Target sequence: MSNATKIFQRRIEFPEGCVLEGIVWLLPTQPVFGSQHLYKYRLYYGCEGRRDIGYDNERGKGDHRHYGERQEPYTFVTPEQLLEDFFTDVTALRTGGKS

Starting antibody Fv, heavy and light variable domains: VH: QVQLVQSGAEVKKPGASVKVSCKASGYTFTDRNINWMRQAPGQGLEWMGWINPDDGSTTYADKFQGRVTFTLDTSISTAYMELSRLRSDDTAVYYCARAFKTSGEKRGRLGIWGQGTLVTVSS VL: DVVMTQSPLSLPVTLGQPASISCRSSQSLTDLFGVSDLHWYLQKPGQSPQLLIYLALFRYSGVPDRFSGSGSGTDFTLKISRVEAEDVGVYYCMQTAELPYTFGQGTKLEIK

Here is the predicted structure of the unmutated complex.
Amino acid sequence: MSNATKIFQRRIEFPEGCVLEGIVWLLPTQPVFGSQHLYKYRLYYGCEGRRDIGYDNERGKGDHRHYGERQEPYTFVTPEQLLEDFFTDVTALRTGGKS
Amino acid sequence: QVQLVQSGAEVKKPGASVKVSCKASGYTFTDRNINWMRQAPGQGLEWMGWINPDDGSTTYADKFQGRVTFTLDTSISTAYMELSRLRSDDTAVYYCARAFKTSGEKRGRLGIWGQGTLVTVSS
Amino acid sequence: DVVMTQSPLSLPVTLGQPASISCRSSQSLTDLFGVSDLHWYLQKPGQSPQLLIYLALFRYSGVPDRFSGSGSGTDFTLKISRVEAEDVGVYYCMQTAELPYTFGQGTKLEIK
């Protein structure tokens, strides 16, 4: 518990008042309750305080993701895949899903 | 409306110094880094460095280290770039530009640019 | 320093036709999110540079949707789907992944 290591942290602010932020920790010995791996994460994209996309496992509900007010289970594979999945969702939303 | 307005054109002799001003309006001056670039006639853009108006910290490109100084007057929302020991190859248009955000991210996505200031260095 | 290389350096285009500009960096500009610290600017004749695309992918406010950006890693592309007369000028890519920030040499777009 005392030696969780941040392995990724980035915050990006967009001109429209939207924020993309992500933190991933590597835990030393025990998973977060509800997860089967040694990573803790909080990934967020939203505008004006409203979450549009979220990926997290911090609140004891296991690996899950949010699309607005809806949430669903997320199948965690690697931190790299997690970050790619999240940014793919953000990019799709910011480009309107076009092209 | 966000604006950066620069001081007028200057003609200098080699060995002199020049100080270009960049007055900001339409936003909270301390929220965004001010970047400085230059462009020699007919040439591309070159980044010179930035100043953080919140704490006064500076970063200079190595090429200009020792010859350029960035300063501020926050009471009038103005940034300054002073370049010393001028040479003829310092002839360029000098631009200031505003970064998107200073808190948490200092990287220069430069959305708002000043109009440019021509500095001519000739004997 | 990160070297930014643009091609072509001169781009004559027929009005109404597409245009494509390449920018390559000497090292990756892309983080683990997949975010690339690569930006595109247009400098119209007699004007200051203006931001078109930031983070490789996103149009800046007020930029027409005929402009798009793509790429990751070391290879990036700016595309104009149908060139208009107002698109004339010099296009620059800029990286902000590493200090010092660096620009490509520029691509001059002209109507032929």

The target was a TumE family toxin-antitoxin protein from Pseudomonadota. Its binding site combined a strand running from Phe8 to Phe14, the loop at Pro15, Leu20 on another strand, and a helical face bearing Leu83, Phe86, Phe87 and Arg94. The starting antibody met this surface mainly through light CDR-L1 and CDR-L2 and heavy CDR-H3. Residues are numbered sequentially along each chain, not by an antibody scheme. All structures and outcomes here were computed, and none was measured in an experiment.

## Mutant 1: light p.Asp31Asn

Light Asp31, in CDR-L1, formed a salt bridge with target Arg10. With asparagine in its place, the antibody was predicted to bind more weakly than the starting design, which remained the running best. The mutant could not be placed reliably on the target. Asparagine has nearly the shape of aspartate but no charge, so lost attraction to the arginine was the likely cause.

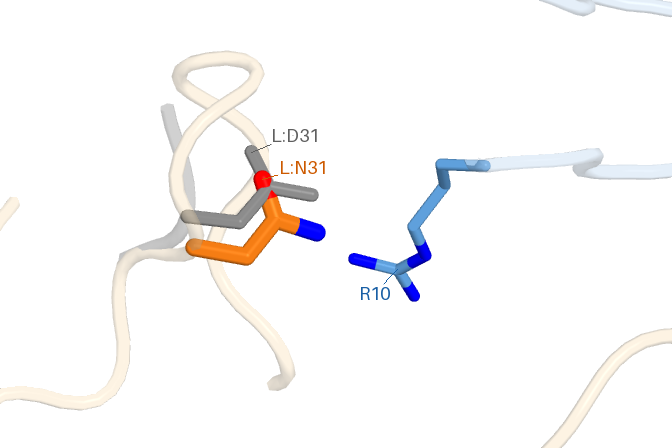
Light p.Asp31Asn laid onto the earlier design's pose near target Arg10, with the old side chain gray, the new one orange and the target blue. Only one of the repeated predictions is pictured each time, with dashes for its possible hydrogen bonds; the text goes by what most predictions agree on, which may be fewer bonds.

## Mutant 2: light p.Leu32Glu

Glutamate replaced light Leu32, a CDR-L1 residue that rested against target Phe8. The predicted effect was negative, and leucine stayed. The modelled complex was too uncertain to read, but a carboxylate prefers water and was probably a poor partner for a nonpolar ring.

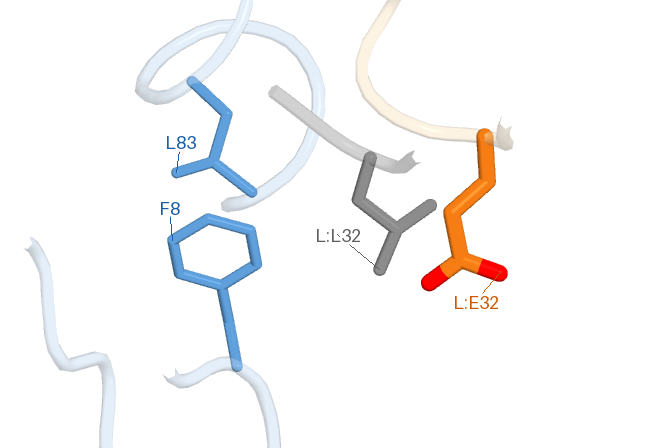
Light p.Leu32Glu beside target Phe8 and Leu83.

## Mutant 3: light p.Phe33His

Light Phe33 reached from CDR-L1 into a pocket formed by target Phe8, Arg10, Leu20, Gly22, Leu83 and Phe86. The histidine mutant was predicted to bind far more weakly and was dropped. No dependable pose emerged. Although histidine is aromatic, its ring nitrogens need hydrogen-bond partners, which this largely hydrophobic pocket probably could not supply.

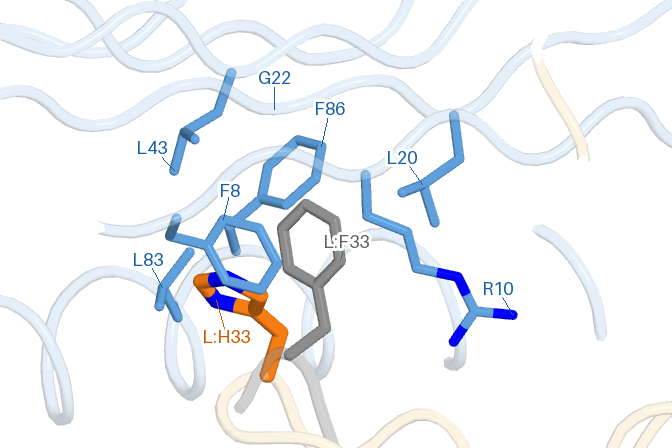
Light p.Phe33His laid onto the earlier design's pose, among target residues including Phe8, Leu20, Leu83 and Phe86.

## Mutant 4: light p.Asp31Tyr

This substitution put tyrosine where light Asp31 had paired with target Arg10. The mutant was inferior by the score, so aspartate was retained. Its contacts were uncertain. A small amide and a large ring had now both fallen short, suggesting that the negative charge was what mattered here.

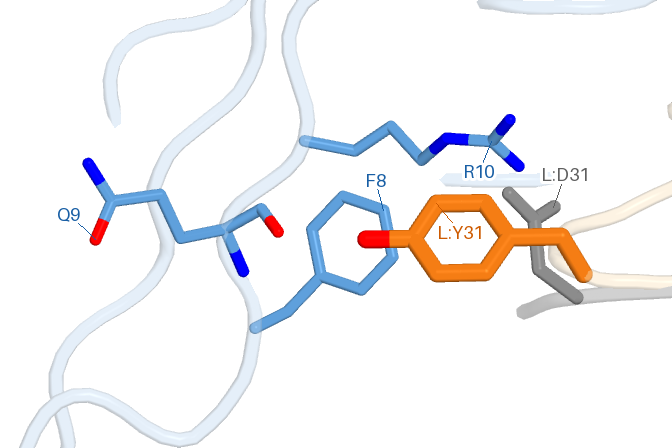
Light p.Asp31Tyr laid onto the earlier design's pose, with target Phe8, Gln9 and Arg10.

## Mutant 5: heavy p.Glu105Tyr

Heavy Glu105, in CDR-H3, only grazed target Arg10 and Arg11. Changing it to tyrosine had a negative predicted effect, and the running best stood. The new pose was unreliable. Charges act over a distance, so glutamate may have been attracting the two arginines even without close contact.

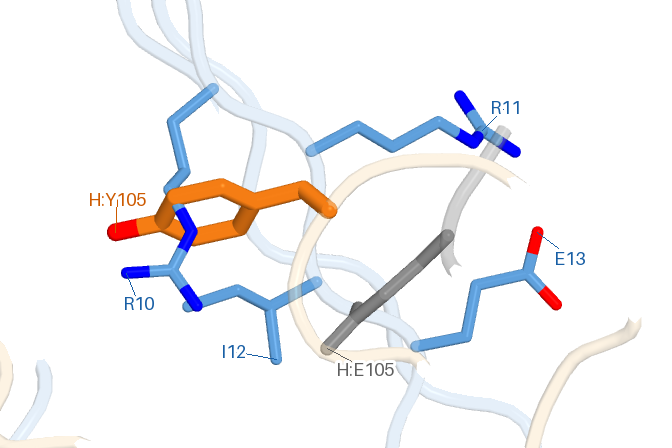
Heavy p.Glu105Tyr laid onto the earlier design's pose, along target Arg10 to Glu13.

## Mutant 6: light p.Leu32Val

Light Leu32, in contact with target Phe8, was exchanged for valine. This mutant was predicted to bind more weakly and was set aside. Its position on the target was unresolved. Valine is also hydrophobic, but it branches right next to the backbone, a shape that may have suited this loop less well.

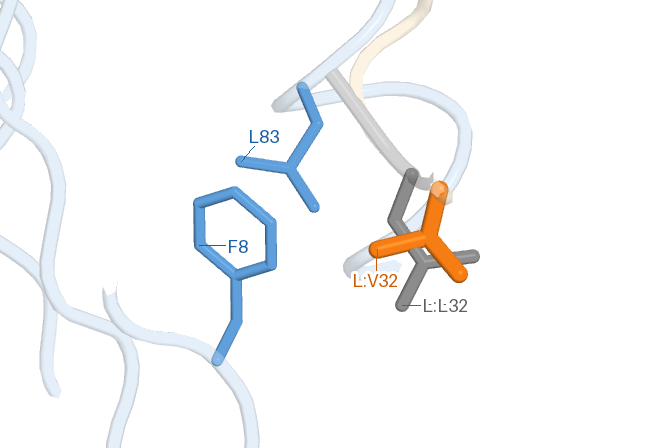
Light p.Leu32Val laid onto the earlier design's pose, near target Phe8 and Leu83.

## Mutant 7: light p.Phe58Thr

In CDR-L2, light Phe58 lay against target Phe14, Phe87 and Arg94. Threonine at this position was inferior by the score, and phenylalanine was kept. No new contacts could be assigned with confidence. A small polar side chain presumably could not cover the broad surface offered by two rings and an arginine.

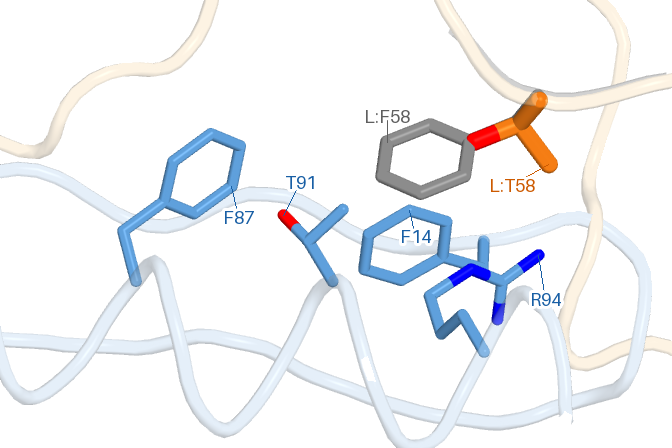
Light p.Phe58Thr laid onto the earlier design's pose, with target Phe14, Phe87, Thr91 and Arg94.

## Mutant 8: light p.Val35Tyr

Tyrosine replaced light Val35, which touched target Ile12 and Phe87 from CDR-L1. The predicted effect was negative, leaving the starting design as the running best. The complex was not modelled with confidence, though one plausible explanation is that the ring was too bulky for the space valine had filled.

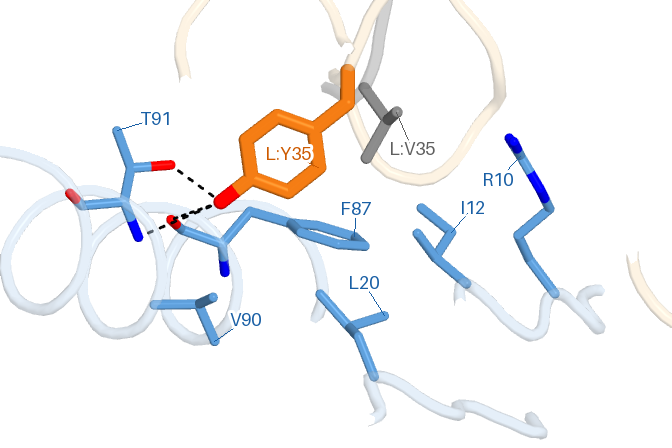
Light p.Val35Tyr among target residues including Arg10, Ile12, Leu20 and Phe87.

## Mutant 9: heavy p.Arg109Tyr

Heavy Arg109, in CDR-H3, made a hydrogen bond to the backbone of target Glu13. With tyrosine there, the antibody was predicted to bind far more tightly and became the running best.

Tyrosine preserved that bond and added packing against target Pro15. Elsewhere in the loop, heavy Lys101 gained a backbone-to-backbone hydrogen bond with target Glu13, while heavy Thr102 bonded to target Arg10 and leaned on target Ile12. The ring probably helped seat CDR-H3 along the strand. Removing a positive charge from a loop that faced target arginines may also have helped.

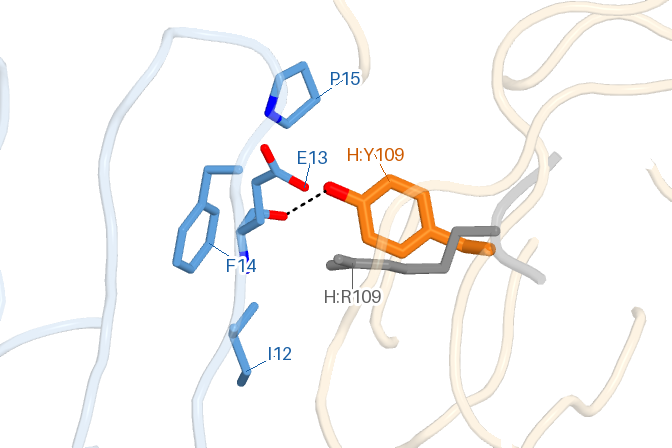
Heavy p.Arg109Tyr with target Ile12, Glu13, Phe14 and Pro15.

## Mutant 10: light p.Gly34Leu

With heavy Tyr109 carried forward, leucine replaced light Gly34, a CDR-L1 residue that just brushed target Phe87. The mutant was inferior by the score and was discarded. Leucine reached target Glu84 and light Val35 gained contact with target Arg10, but light Phe33 lost its contacts with target Arg10 and Leu43. Glycine may have allowed a loop shape that a larger residue disturbed.

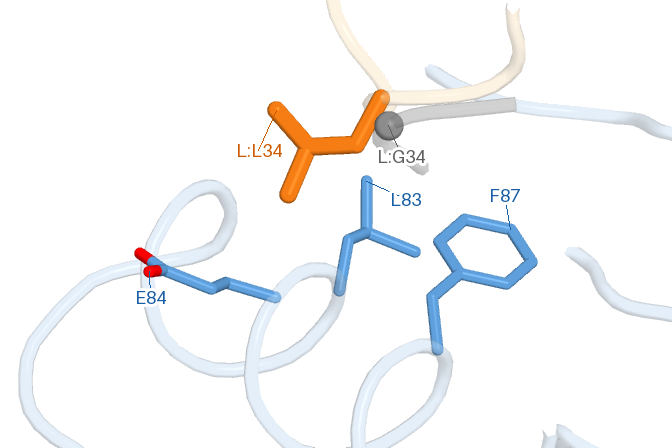
Light p.Gly34Leu beside target Leu83, Glu84 and Phe87.

## Mutant 11: light p.Phe33Lys

In the running best, light Phe33 touched target Leu43 and Phe87 as well as its original pocket partners. Substituting lysine had a negative predicted effect, so the change was not kept. Lysine merely skimmed target Glu84, and light Leu32 shifted from target Phe8 to target Ile7 and Glu80. Heavy Tyr109 lost contact with target Pro15, as did light Phe58 with target Phe87. The cost of burying a charge probably kept lysine out of the pocket.

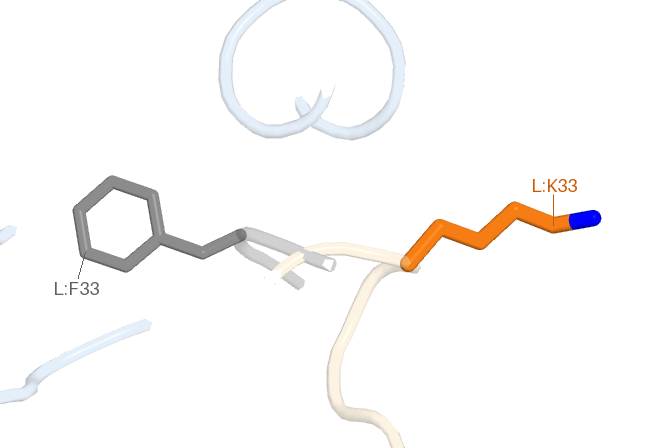
Light p.Phe33Lys with the old binder laid onto the new pose and no target residue near enough to draw.

## Mutant 12: light p.Phe33Leu

Light Phe33, still seated in the same pocket, was changed to leucine. The mutant was predicted to bind more tightly and took over as the running best. Leucine contacted target Phe8, Leu20, Leu83, Phe86 and Phe87, while neither it nor heavy Arg107 now pressed against target Arg10. The pocket apparently needed hydrophobicity more than aromaticity, and a smaller side chain may have fitted with less strain.

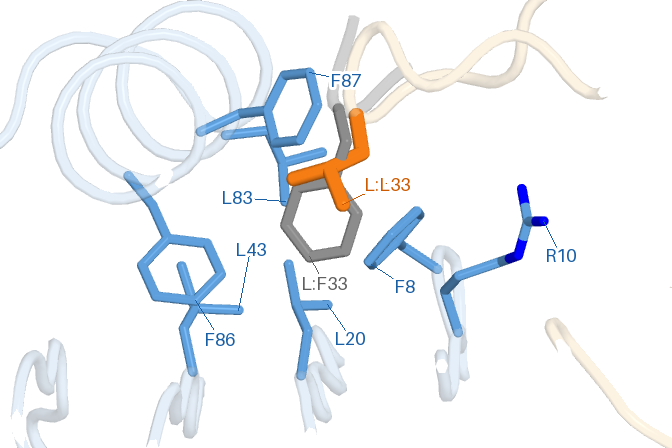
Light p.Phe33Leu among target residues including Phe8, Leu20, Leu83, Phe86 and Phe87.

## Mutant 13: heavy p.Phe100Tyr

Heavy Phe100, in CDR-H3, sat against target Pro15. Adding a hydroxyl to make tyrosine left predicted binding about the same, and the running best was unchanged. The new ring touched both Glu13 and Pro15 of the target, but the backbone of heavy Lys101 lost a hydrogen bond to target Glu13. The gain and loss may have cancelled.

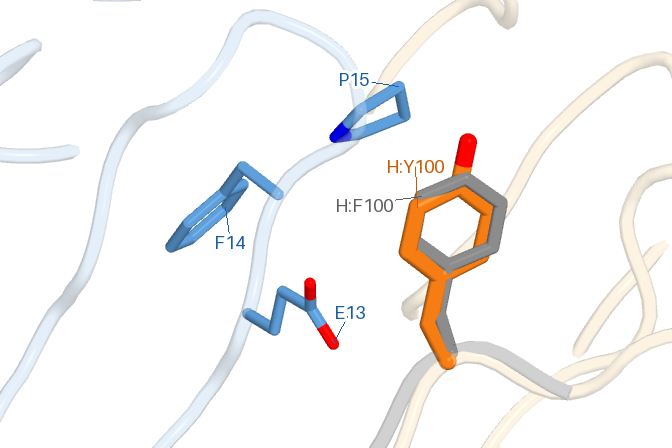
Heavy p.Phe100Tyr next to target Glu13, Phe14 and Pro15.

## Mutant 14: light p.Leu33Met

Methionine replaced light Leu33, which contacted target Phe8, Leu20, Leu83, Phe86 and Phe87. This mutant was superior by the score and became the running best. Methionine kept the same partners, and neighbouring light Leu32 gained contact with target Glu80 and Leu83, although heavy Tyr109 drew away from target Pro15. The flexible, unbranched side chain may have adapted to the pocket and let CDR-L1 settle closer to the helix.

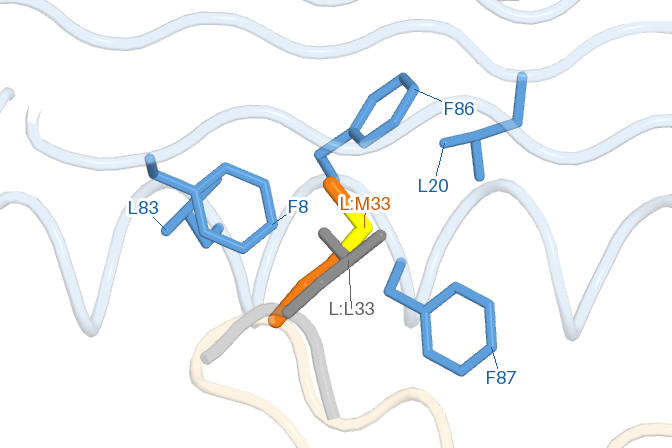
Light p.Leu33Met with target Phe8, Leu20, Leu83, Phe86 and Phe87.

## Mutant 15: light p.Leu32Pro

Light Leu32, now touching target Phe8, Glu80 and Leu83, was replaced by proline. The predicted effect was neutral, and leucine stayed. Proline retained only target Phe8, while heavy Tyr109 regained target Pro15. Proline's rigidity might have offset its shorter reach in a way valine could not, but the two were tried in different backgrounds.

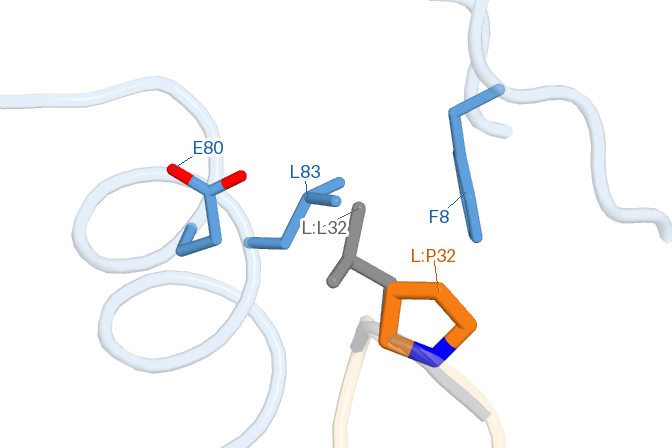
Light p.Leu32Pro near target Phe8, Glu80 and Leu83.

## Mutant 16: heavy p.Thr102Ser

Heavy Thr102, in CDR-H3, hydrogen-bonded to target Arg10 through both backbone and side chain, and touched target Ile12. The serine mutant was about equal by the score and was not adopted. Serine bonded to target Glu13 instead, and heavy Lys101 lost a backbone hydrogen bond to that residue. The loop seemed to have traded one polar arrangement for another of similar worth.

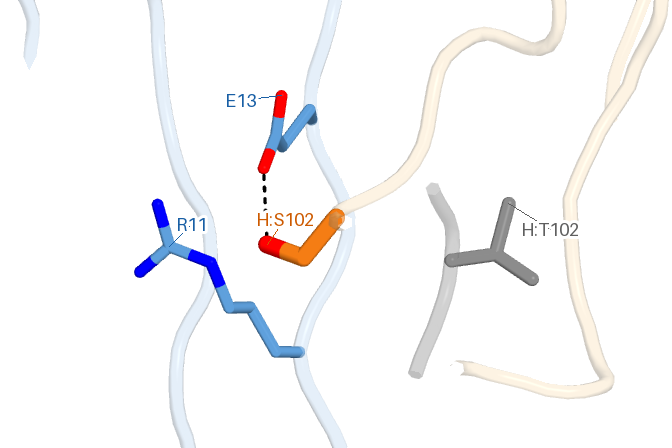
Heavy p.Thr102Ser near target Arg11 and Glu13, with the old binder laid onto the new pose.

## Mutant 17: heavy p.Tyr109Trp

Tryptophan replaced heavy Tyr109, which hydrogen-bonded to the backbone of target Glu13. The mutant was predicted to bind about as tightly, so tyrosine remained. Tryptophan gave up that bond and lay against target Ile12. Heavy Thr102 lost its own contact with that isoleucine, and heavy Lys101 lost its bonds to target Glu13. The contacts did not readily explain the tie, though an uncharged aromatic residue here may have mattered more than any particular bond.

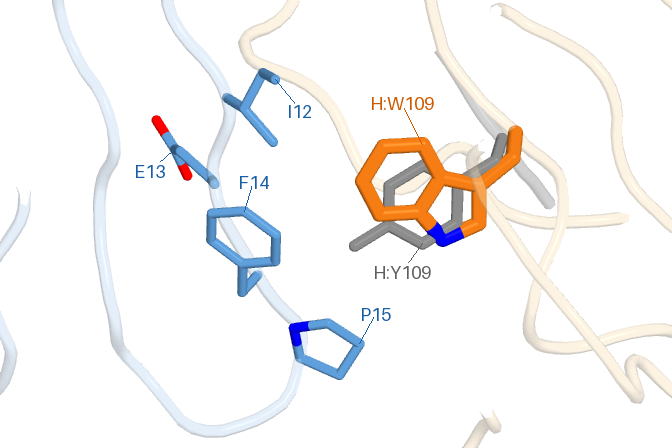
Heavy p.Tyr109Trp alongside target Ile12, Glu13, Phe14 and Pro15.

## Mutant 18: heavy p.Lys101Pro

Heavy Lys101 held target Glu13 through hydrogen bonds from its backbone. Substituting proline had essentially no predicted effect, and lysine was retained. Proline kept the backbone-to-backbone bond and exchanged the other for packing against target Glu13, while heavy Tyr109 again touched target Pro15. This suggested that the lysine side chain contributed little.

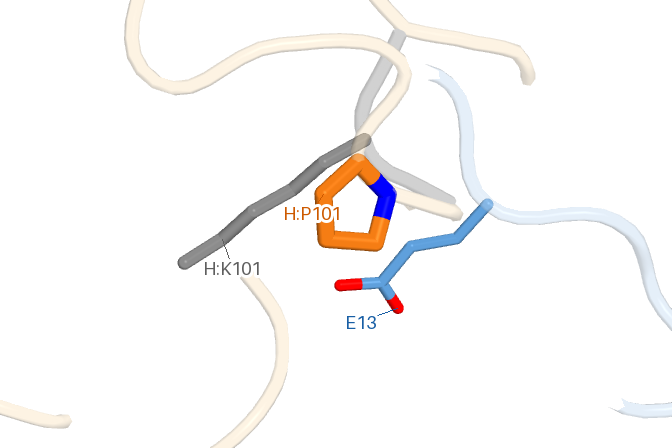
Heavy p.Lys101Pro beside target Glu13.

## The overall best

Mutant 14 was the overall best and was predicted to bind far more tightly than the starting design. It carried p.Arg109Tyr/p.Phe33Met, in the heavy and light chains respectively, and its interface was modelled with confidence.

Final sequence: VH: QVQLVQSGAEVKKPGASVKVSCKASGYTFTDRNINWMRQAPGQGLEWMGWINPDDGSTTYADKFQGRVTFTLDTSISTAYMELSRLRSDDTAVYYCARAFKTSGEKRGYLGIWGQGTLVTVSS VL: DVVMTQSPLSLPVTLGQPASISCRSSQSLTDLMGVSDLHWYLQKPGQSPQLLIYLALFRYSGVPDRFSGSGSGTDFTLKISRVEAEDVGVYYCMQTAELPYTFGQGTKLEIK

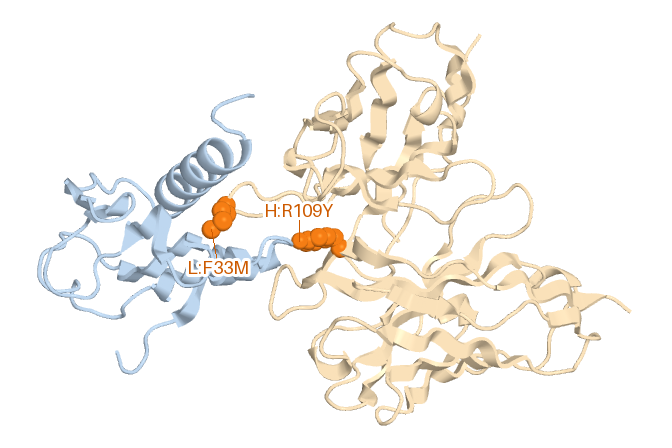
The whole final complex, with the target pale blue, the antibody pale orange, and the changed side chains, heavy Tyr109 and light Met33, as orange spheres.

## What the target wanted

The predictions favored a hydrophobic side chain at light position 33, in the pocket lined by target Phe8, Leu20, Leu83, Phe86 and Phe87. Methionine ranked above leucine, and leucine above phenylalanine. The largest gain came from tyrosine at heavy position 109, where tryptophan did about as well. In the final model, CDR-H3 ran along target Arg10 to Glu13 with backbone hydrogen bonds from heavy Lys101, Thr102 and Ser103, and the substitutions tried at heavy positions 100 to 102 were tolerated.

Around these anchors, the predictions favored aspartate at light 31 facing target Arg10, glutamate at heavy 105, leucine or proline at light 32, glycine at light 34, compact valine at light 35, and a ring at light 58 against target Phe14, Phe87 and Arg94. The modelled salt bridges from light Asp37 to target Arg10 and from heavy Arg32 to target Glu13 went untested. The changes to avoid were polar or charged residues in the pocket, glutamate or valine at light 32, loss of the acids near target Arg10, added bulk at light 34 or 35, and a small polar residue at light 58.